# Changing a nanobody against a beta/gamma crystallin domain protein

The target is a beta/gamma crystallin 'Greek key' domain-containing protein from Clupeocephala.

Target sequence: MICLAEQLNVKHINLAHHPHNAQYTSNAGMKLSQNMDRMGKHTGSFRIRLYERPDFQGQTMECSDDCPSLFERFRQREVHSCNVLDGAWIFFEQPNFRGRQYLLERGEYRCFTDWNAMHPTVGSIRRIQDF

Starting nanobody, numbered sequentially: QVQLVESGGGSAQPGGSLRLSCAVSGSTSNVLAYGWFRQAPGKQRELVARILYNNERTNYADSVKGRFTISRDNGWNTVYLQSNSLKPEDSAVYYCNVLMFDPETNKIEYYWGQGTQVTVSS

The predicted pose of the binder on its target:
Amino acid sequence: MICLAEQLNVKHINLAHHPHNAQYTSNAGMKLSQNMDRMGKHTGSFRIRLYERPDFQGQTMECSDDCPSLFERFRQREVHSCNVLDGAWIFFEQPNFRGRQYLLERGEYRCFTDWNAMHPTVGSIRRIQDF
Amino acid sequence: QVQLVESGGGSAQPGGSLRLSCAVSGSTSNVLAYGWFRQAPGKQRELVARILYNNERTNYADSVKGRFTISRDNGWNTVYLQSNSLKPEDSAVYYCNVLMFDPETNKIEYYWGQGTQVTVSS
Repeated sequence: MICLAEQLNVKHINLAHHPHNAQYTSNAGMKLSQNMDRMGKHTGSFRIRLYERPDFQGQTMECSDDCPSLFERFRQREVHSCNVLDGAWIFFEQPNFRGRQYLLERGEYRCFTDWNAMHPTVGSIRRIQDF
Repeated sequence: QVQLVESGGGSAQPGGSLRLSCAVSGSTSNVLAYGWFRQAPGKQRELVARILYNNERTNYADSVKGRFTISRDNGWNTVYLQSNSLKPEDSAVYYCNVLMFDPETNKIEYYWGQGTQVTVSS
């Protein structure tokens, strides 16, 4: 599937920039995993798989540590889909953990609009143990 | 700096309901998540519910799942915990919490309210 925002400029789509908050109702939350303590902090390993294209297509980039520059490490400035395999992660639009941020919990994100971003730009990513 | 003020605590009968409110003010430009924690006498503070700012996904402690609901108003000025089917085991001080990223220190910070007492009679 091609992400509507990526495939079309403003002329071709209603920005389905989510009313899609409705897809993530407060009652549909994730259960606490066995890798979390009573404070809700992650106690296990961290793994994320990032993809060049929507729906887990194209070049794959894997991380288990903080990445202060996706460009320096992977020669990529964009993430179009990802699979958060272990732990929670913060995406930042700019390198060095700057700019707008998005918290991603474990799960699949088939398009950047699934983490409520308007653009696929990701400059850095960081693990979060406090989730 | 963000400020959090809880309200809505009090006494309830078993099976009753309370809605807790957390008034949020101050700087909120880097919020990652809002949460409710609780602490009963002699116990450690524990997560009750959490809602992510960016996509509103939620997490609940197993002990409250299906009974409690975290939510917010449109402007994120207030975060709520609707606490239904209350049990004596739910008696605790309930704390509102915000998880924030501080870009100047590159650290993730917890901020806490002062707490509101919930007491469910046996």

Every structure and binding outcome described here is a computational prediction rather than a measurement.

## Tyr53 to Arg

What happens when the binder's Tyr53, in CDR2, becomes Arg? Predicted binding is stronger, and this variant becomes the parent, the design on which further changes build. Neither side chain touches the target steadily. The binder shifts, its Leu32 leaving target Leu103 and its Phe101 leaving target Arg126, so the contacts do not explain the gain.

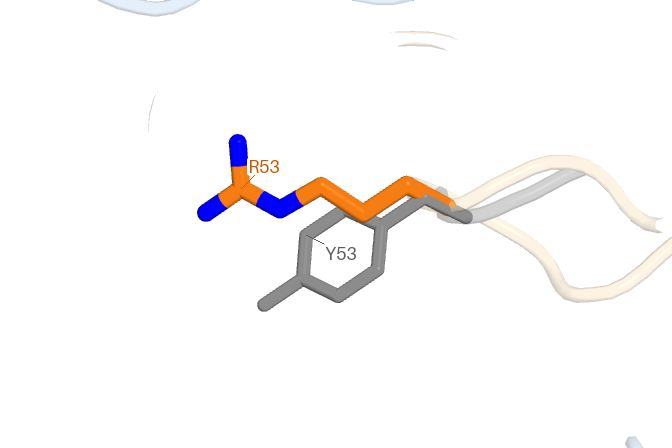
Tyr53 to Arg, with the old side chain gray and the new one orange; target residues, blue in these close-ups, are too distant to appear here. The close-ups each come from a single predicted structure, whose polar contacts are dashed; a bond that most other predictions lack is treated as absent in the text.

## Leu99 to Phe and Ile108 to Thr

How does the binder fare with Leu99 to Phe and Ile108 to Thr, both in CDR3? Predicted binding strengthens, and both changes are kept. Leu99 touches target Phe131, whereas Phe also reaches Leu103, Ile128 and Asp130. Thr108 trades isoleucine's contacts with target Ile90, Arg126 and Ile128 for a hydrogen bond to Asp130. As the binder moves, its Leu32 regains target Leu103 and its Ala33 meets Phe131. The ring may fill this largely nonpolar patch better, but neither change can be credited alone.

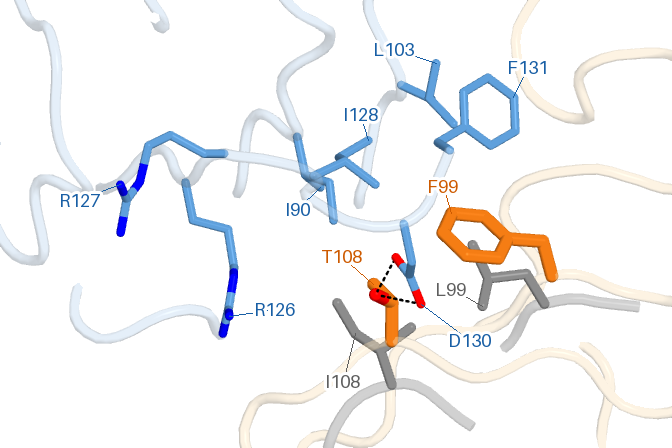
Leu99 to Phe and Ile108 to Thr, with target residues including Leu103, Ile128, Asp130 and Phe131.

## Arg50 to Leu and Phe99 to His

What follows from changing binder Arg50, in CDR2, to Leu and Phe99 to His? Predicted binding is far weaker, and the parent stays. There, Arg50 forms a salt bridge with target Glu105 and rests against Phe131. Leucine lacks the charge, and histidine is more polar than the ring it replaces. Either could matter, but the variant cannot be placed reliably on the target.

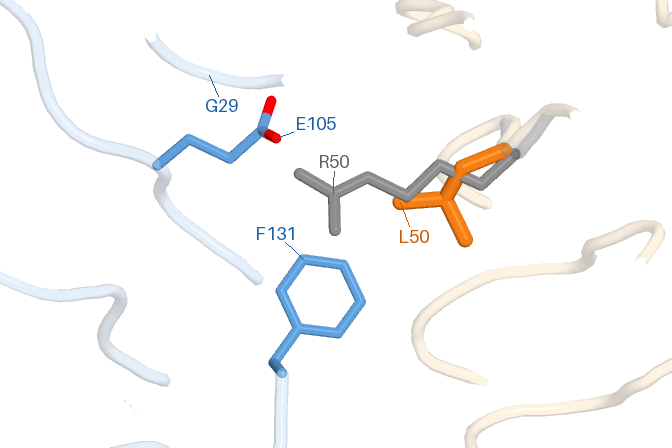
Arg50 to Leu, overlaid on the parent's pose, with target Glu105 and Phe131.

## Tyr110 to Trp

Does Trp in place of the binder's CDR3 Tyr110 make a difference? Predicted binding is essentially unchanged, so Tyr remains. Both residues hydrogen-bond to the backbone of target Asp130, which may be why they perform alike. Tryptophan's added contact with Asp130 and Phe131 brings no clear benefit.

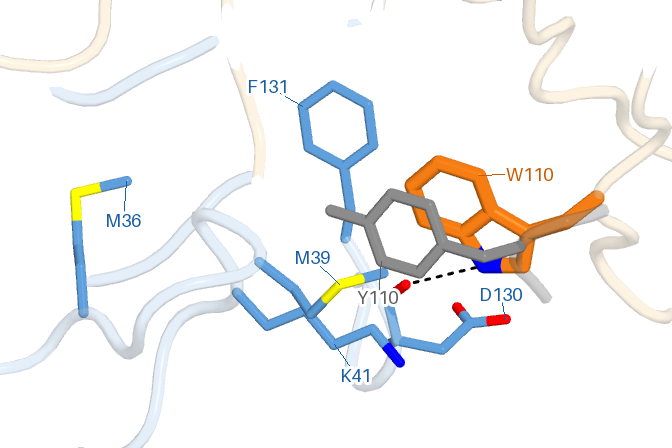
Tyr110 to Trp, with target residues including Asp130 and Phe131.

## Arg50 to Asn

What if binder Arg50 alone changes, to Asn? The variant is predicted to bind much more weakly and is dropped. Short, neutral asparagine loses the salt bridge to target Glu105 and only grazes Phe131. The binder also shifts, breaking its Tyr110 hydrogen bond to target Asp130. Arginine's reach and charge probably both help here.

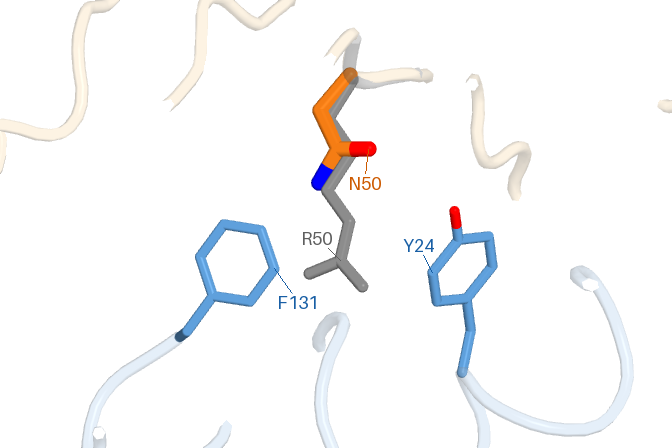
Arg50 to Asn, with the parent overlaid on the new pose, beside target Tyr24 and Phe131.

## Asn30 to Gln and Leu52 to Tyr

What comes of changing binder Asn30, in CDR1, to Gln and Leu52, in CDR2, to Tyr? Predicted binding is much weaker, and neither change is kept. In the parent, Asn30 hydrogen-bonds to target Gln101, while Leu52 lies against Leu103, Glu105 and Phe131. Larger replacements might misalign that bond or crowd that patch, but without a dependable model of the complex the cause stays open.

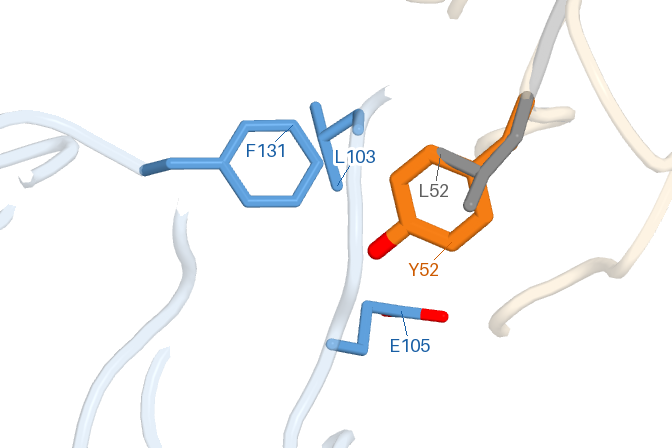
Leu52 to Tyr, overlaid on the parent's pose, with target Leu103, Glu105 and Phe131.

## Phe101 to Trp

How does the binder respond when Phe101, in CDR3, becomes Trp? Predicted binding is stronger, making this the new parent. Phe touches target Phe92, Gln101 and Arg126. Trp keeps these, adds Ile90 and Phe97, and hydrogen-bonds to the Phe97 backbone. Its broader ring and NH donor plausibly explain the gain, which comes even though a shift brings binder Arg53 near the like-charged target Arg100.

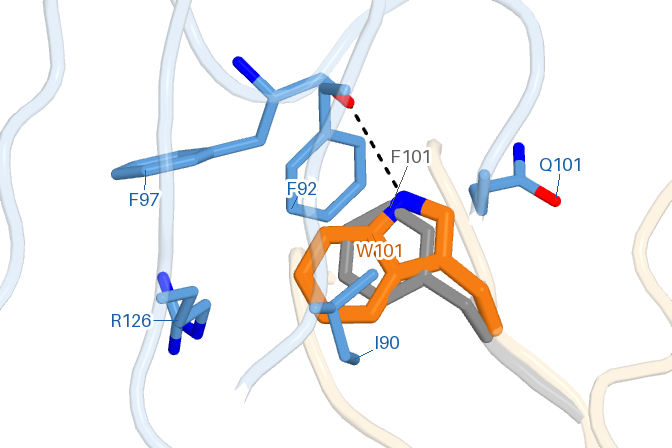
Phe101 to Trp, with the earlier binder overlaid on the new pose, among target Ile90, Phe92, Phe97, Gln101 and Arg126.

## Asn106 to Leu

And if the binder's Asn106, also in CDR3, becomes Leu? Predicted binding stays about level, and Asn is retained. The hydrogen bond to target Arg126 comes from the binder's backbone, so it survives the swap. Leucine adds contact with target Phe97, and a shift lets binder Asn59 hydrogen-bond to target Glu105, with no evident net gain.

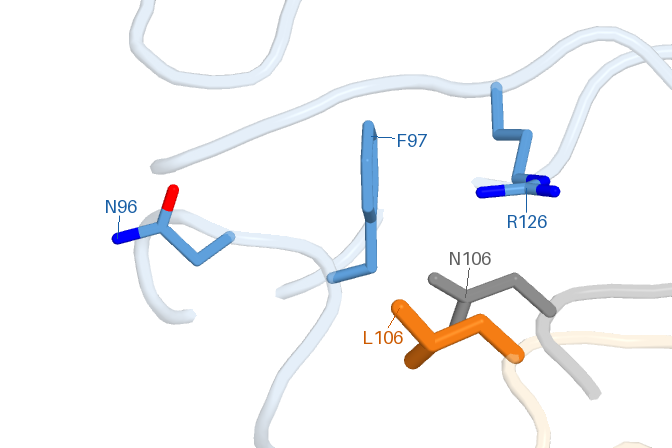
Asn106 to Leu, with target Asn96, Phe97 and Arg126.

## Leu32 to Asn

What does Asn do in place of the binder's CDR1 Leu32? It leaves predicted binding far weaker, so the parent stands. Leucine sits against target Ile90 and Leu103; asparagine keeps Leu103, loses Ile90 and hydrogen-bonds to Gln101. The shifted binder also brings framework Leu47 to target Arg38 and Met39, and framework Trp112 to Met39. These additions apparently cannot offset putting a polar amide on a hydrophobic surface.

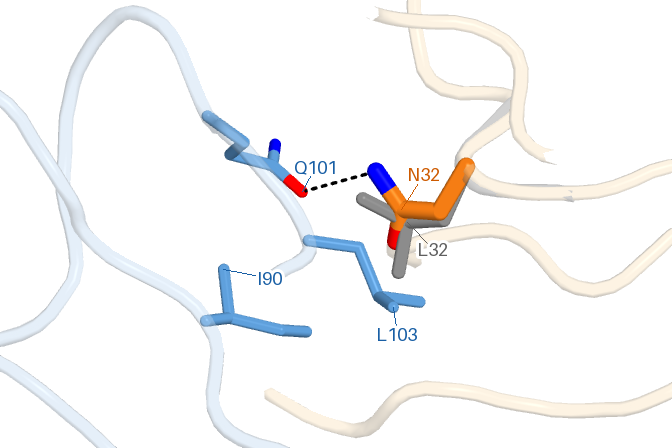
Leu32 to Asn, with the parent overlaid on the new pose, beside target Ile90, Gln101 and Leu103.

## Arg50 to Met and Tyr110 to Leu

Where do the binder changes Arg50 to Met and Tyr110 to Leu lead? To much weaker predicted binding, and both are discarded. Methionine is long but cannot form arginine's salt bridge with target Glu105, and leucine has no side-chain donor for the Asp130 backbone. No trustworthy binding arrangement emerges, and the two effects cannot be separated.

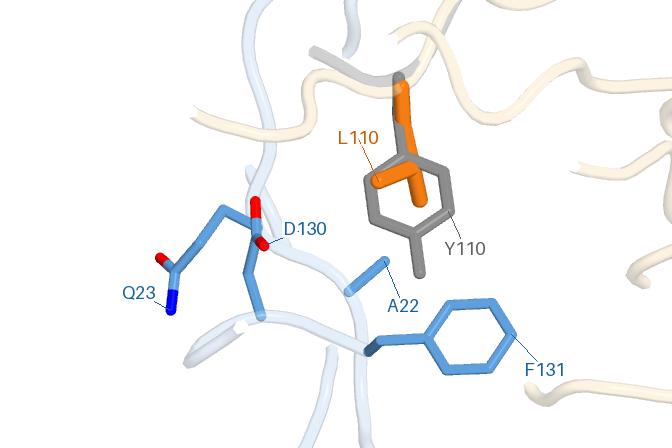
Tyr110 to Leu, overlaid on the parent's pose, with target residues including Asp130 and Phe131.

## Trp101 to Val

What is the effect of changing binder Trp101 to Val? Predicted binding is weaker, so Trp stays. Valine touches target Phe92 and Gln101 but gives up Ile90, Arg126 and Phe97, including the hydrogen bond. As the binder shifts, its Leu47 meets target Arg38 and Met39, its Arg50 trades Glu105 for the Gly40 backbone, and its Asn54 loses contact with Tyr102. Together with the Phe result, this suggests the site rewards a large ring.

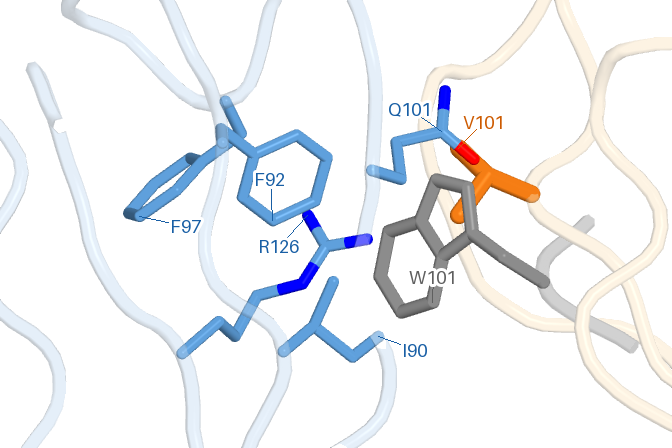
Trp101 to Val, with target Ile90, Phe92, Phe97, Gln101 and Arg126.

## Tyr110 to Phe

What happens when binder Tyr110 becomes Phe, which lacks only the hydroxyl? Predicted binding is far weaker, and the change is rejected. The ring touches target Asp130, but the hydrogen bond to its backbone is gone and the binder shifts. Since Trp kept that bond and was tolerated, a donor seems to be the important feature.

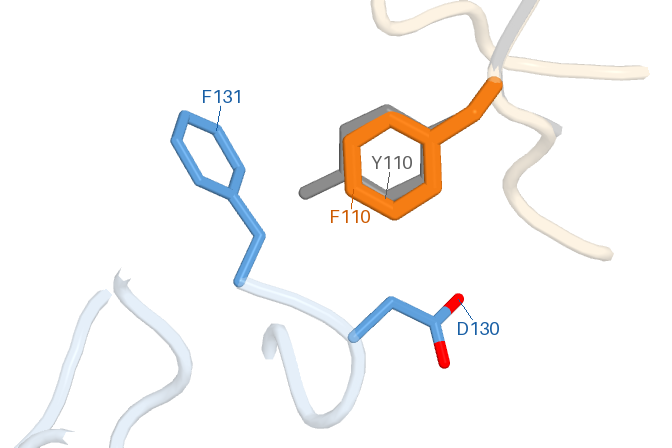
Tyr110 to Phe, with the parent overlaid on the new pose, beside target Asp130 and Phe131.

## Phe99 to Trp and Tyr111 to Asn

How do Phe99 to Trp and Tyr111 to Asn play out in the binder's CDR3? The pair gives much weaker predicted binding and is set aside. The binder docks differently, with Trp99 keeping target Phe131 but losing Leu103, Ile128 and Asp130. Position 111 makes no steady target contact before or after. Trp may be too bulky, though losing Tyr111 could also disturb the loop.

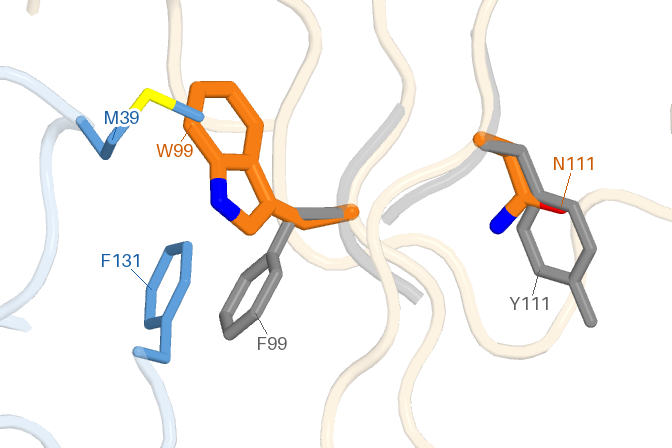
Phe99 to Trp and Tyr111 to Asn, with the parent overlaid on the new pose, near target Met39 and Phe131.

## Asn55 to Asp

What about changing the binder's CDR2 Asn55 to Asp? Predicted binding becomes far weaker, and Asn stays. It only brushes target Asp114 and Asn116, but a negative charge here might be repelled by Asp114. That is tentative, because the variant's position on the target is uncertain.

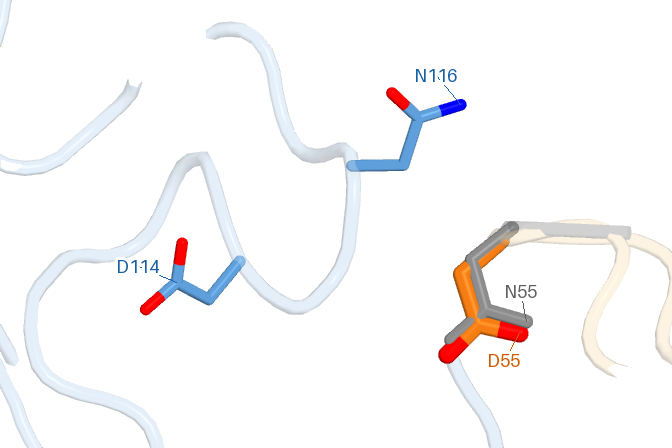
Asn55 to Asp, overlaid on the parent's pose, with target Asp114 and Asn116.

## Leu52 to Ile

How does Ile compare with the binder's Leu52? Predicted binding is stronger, and the change is kept. Both side chains touch target Leu103, Glu105 and Phe131, but the binder shifts and its Asn59 gains a hydrogen bond to Glu105. That bond also appeared with Asn106 to Leu without benefit, so isoleucine's different branching may simply fit better.

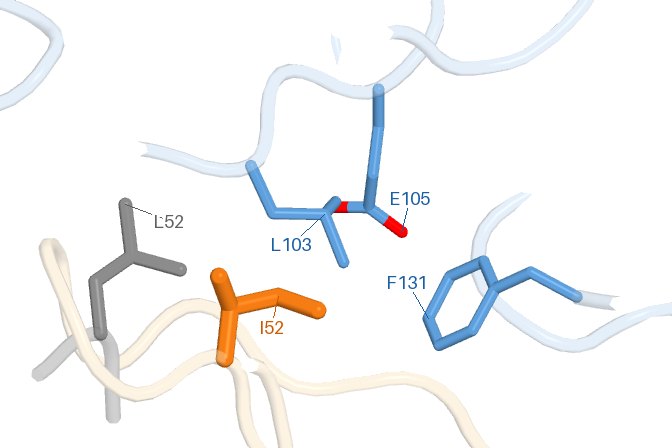
Leu52 to Ile, with target Leu103, Glu105 and Phe131.

## The resulting design

The best design carries Leu52 to Ile, Tyr53 to Arg, Leu99 to Phe, Phe101 to Trp and Ile108 to Thr. Its interface is modelled with confidence, and its predicted binding is far stronger than the starting nanobody's.

Final sequence: QVQLVESGGGSAQPGGSLRLSCAVSGSTSNVLAYGWFRQAPGKQRELVARIIRNNERTNYADSVKGRFTISRDNGWNTVYLQSNSLKPEDSAVYYCNVFMWDPETNKTEYYWGQGTQVTVSS

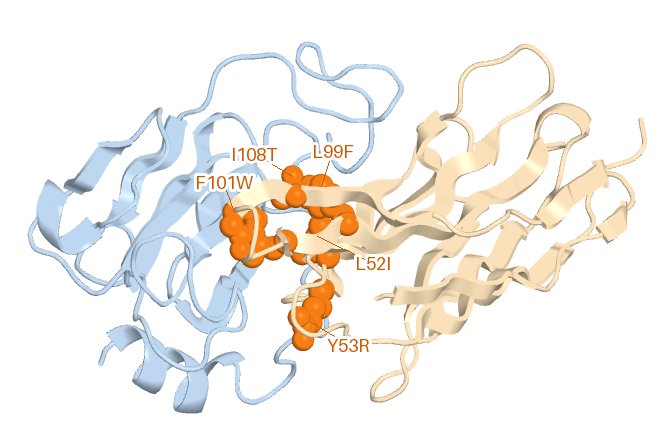
The final complex, with the target pale blue, the binder pale orange and the changed side chains as orange spheres.

## What this target wants from a binder

The predictions favor hydrophobic side chains over the target's exposed strands and nearby loops: binder Leu32 against target Ile90 and Leu103, Ile52 and Phe99 against Leu103 and Phe131, and Trp101 against Ile90, Phe92 and Phe97.

They also favor a hydrogen-bond donor, Tyr or Trp, at binder position 110 for the target's Asp130 backbone. Arg is preferred at binder position 50, although the final model shows it against target Phe131 without the Glu105 salt bridge. Binder Asn30, Asn54, Asn59 and Thr108 add hydrogen bonds whose individual worth is untested, and the advantage of Arg53 remains unexplained.

In the binder, the predictions argue against polar Asn at 32, short neutral Asn at 50, acidic Asp at 55, small Val at 101 and donor-free Phe at 110. Extra bulk at 52 or 99 is suspect, but appears only in paired changes.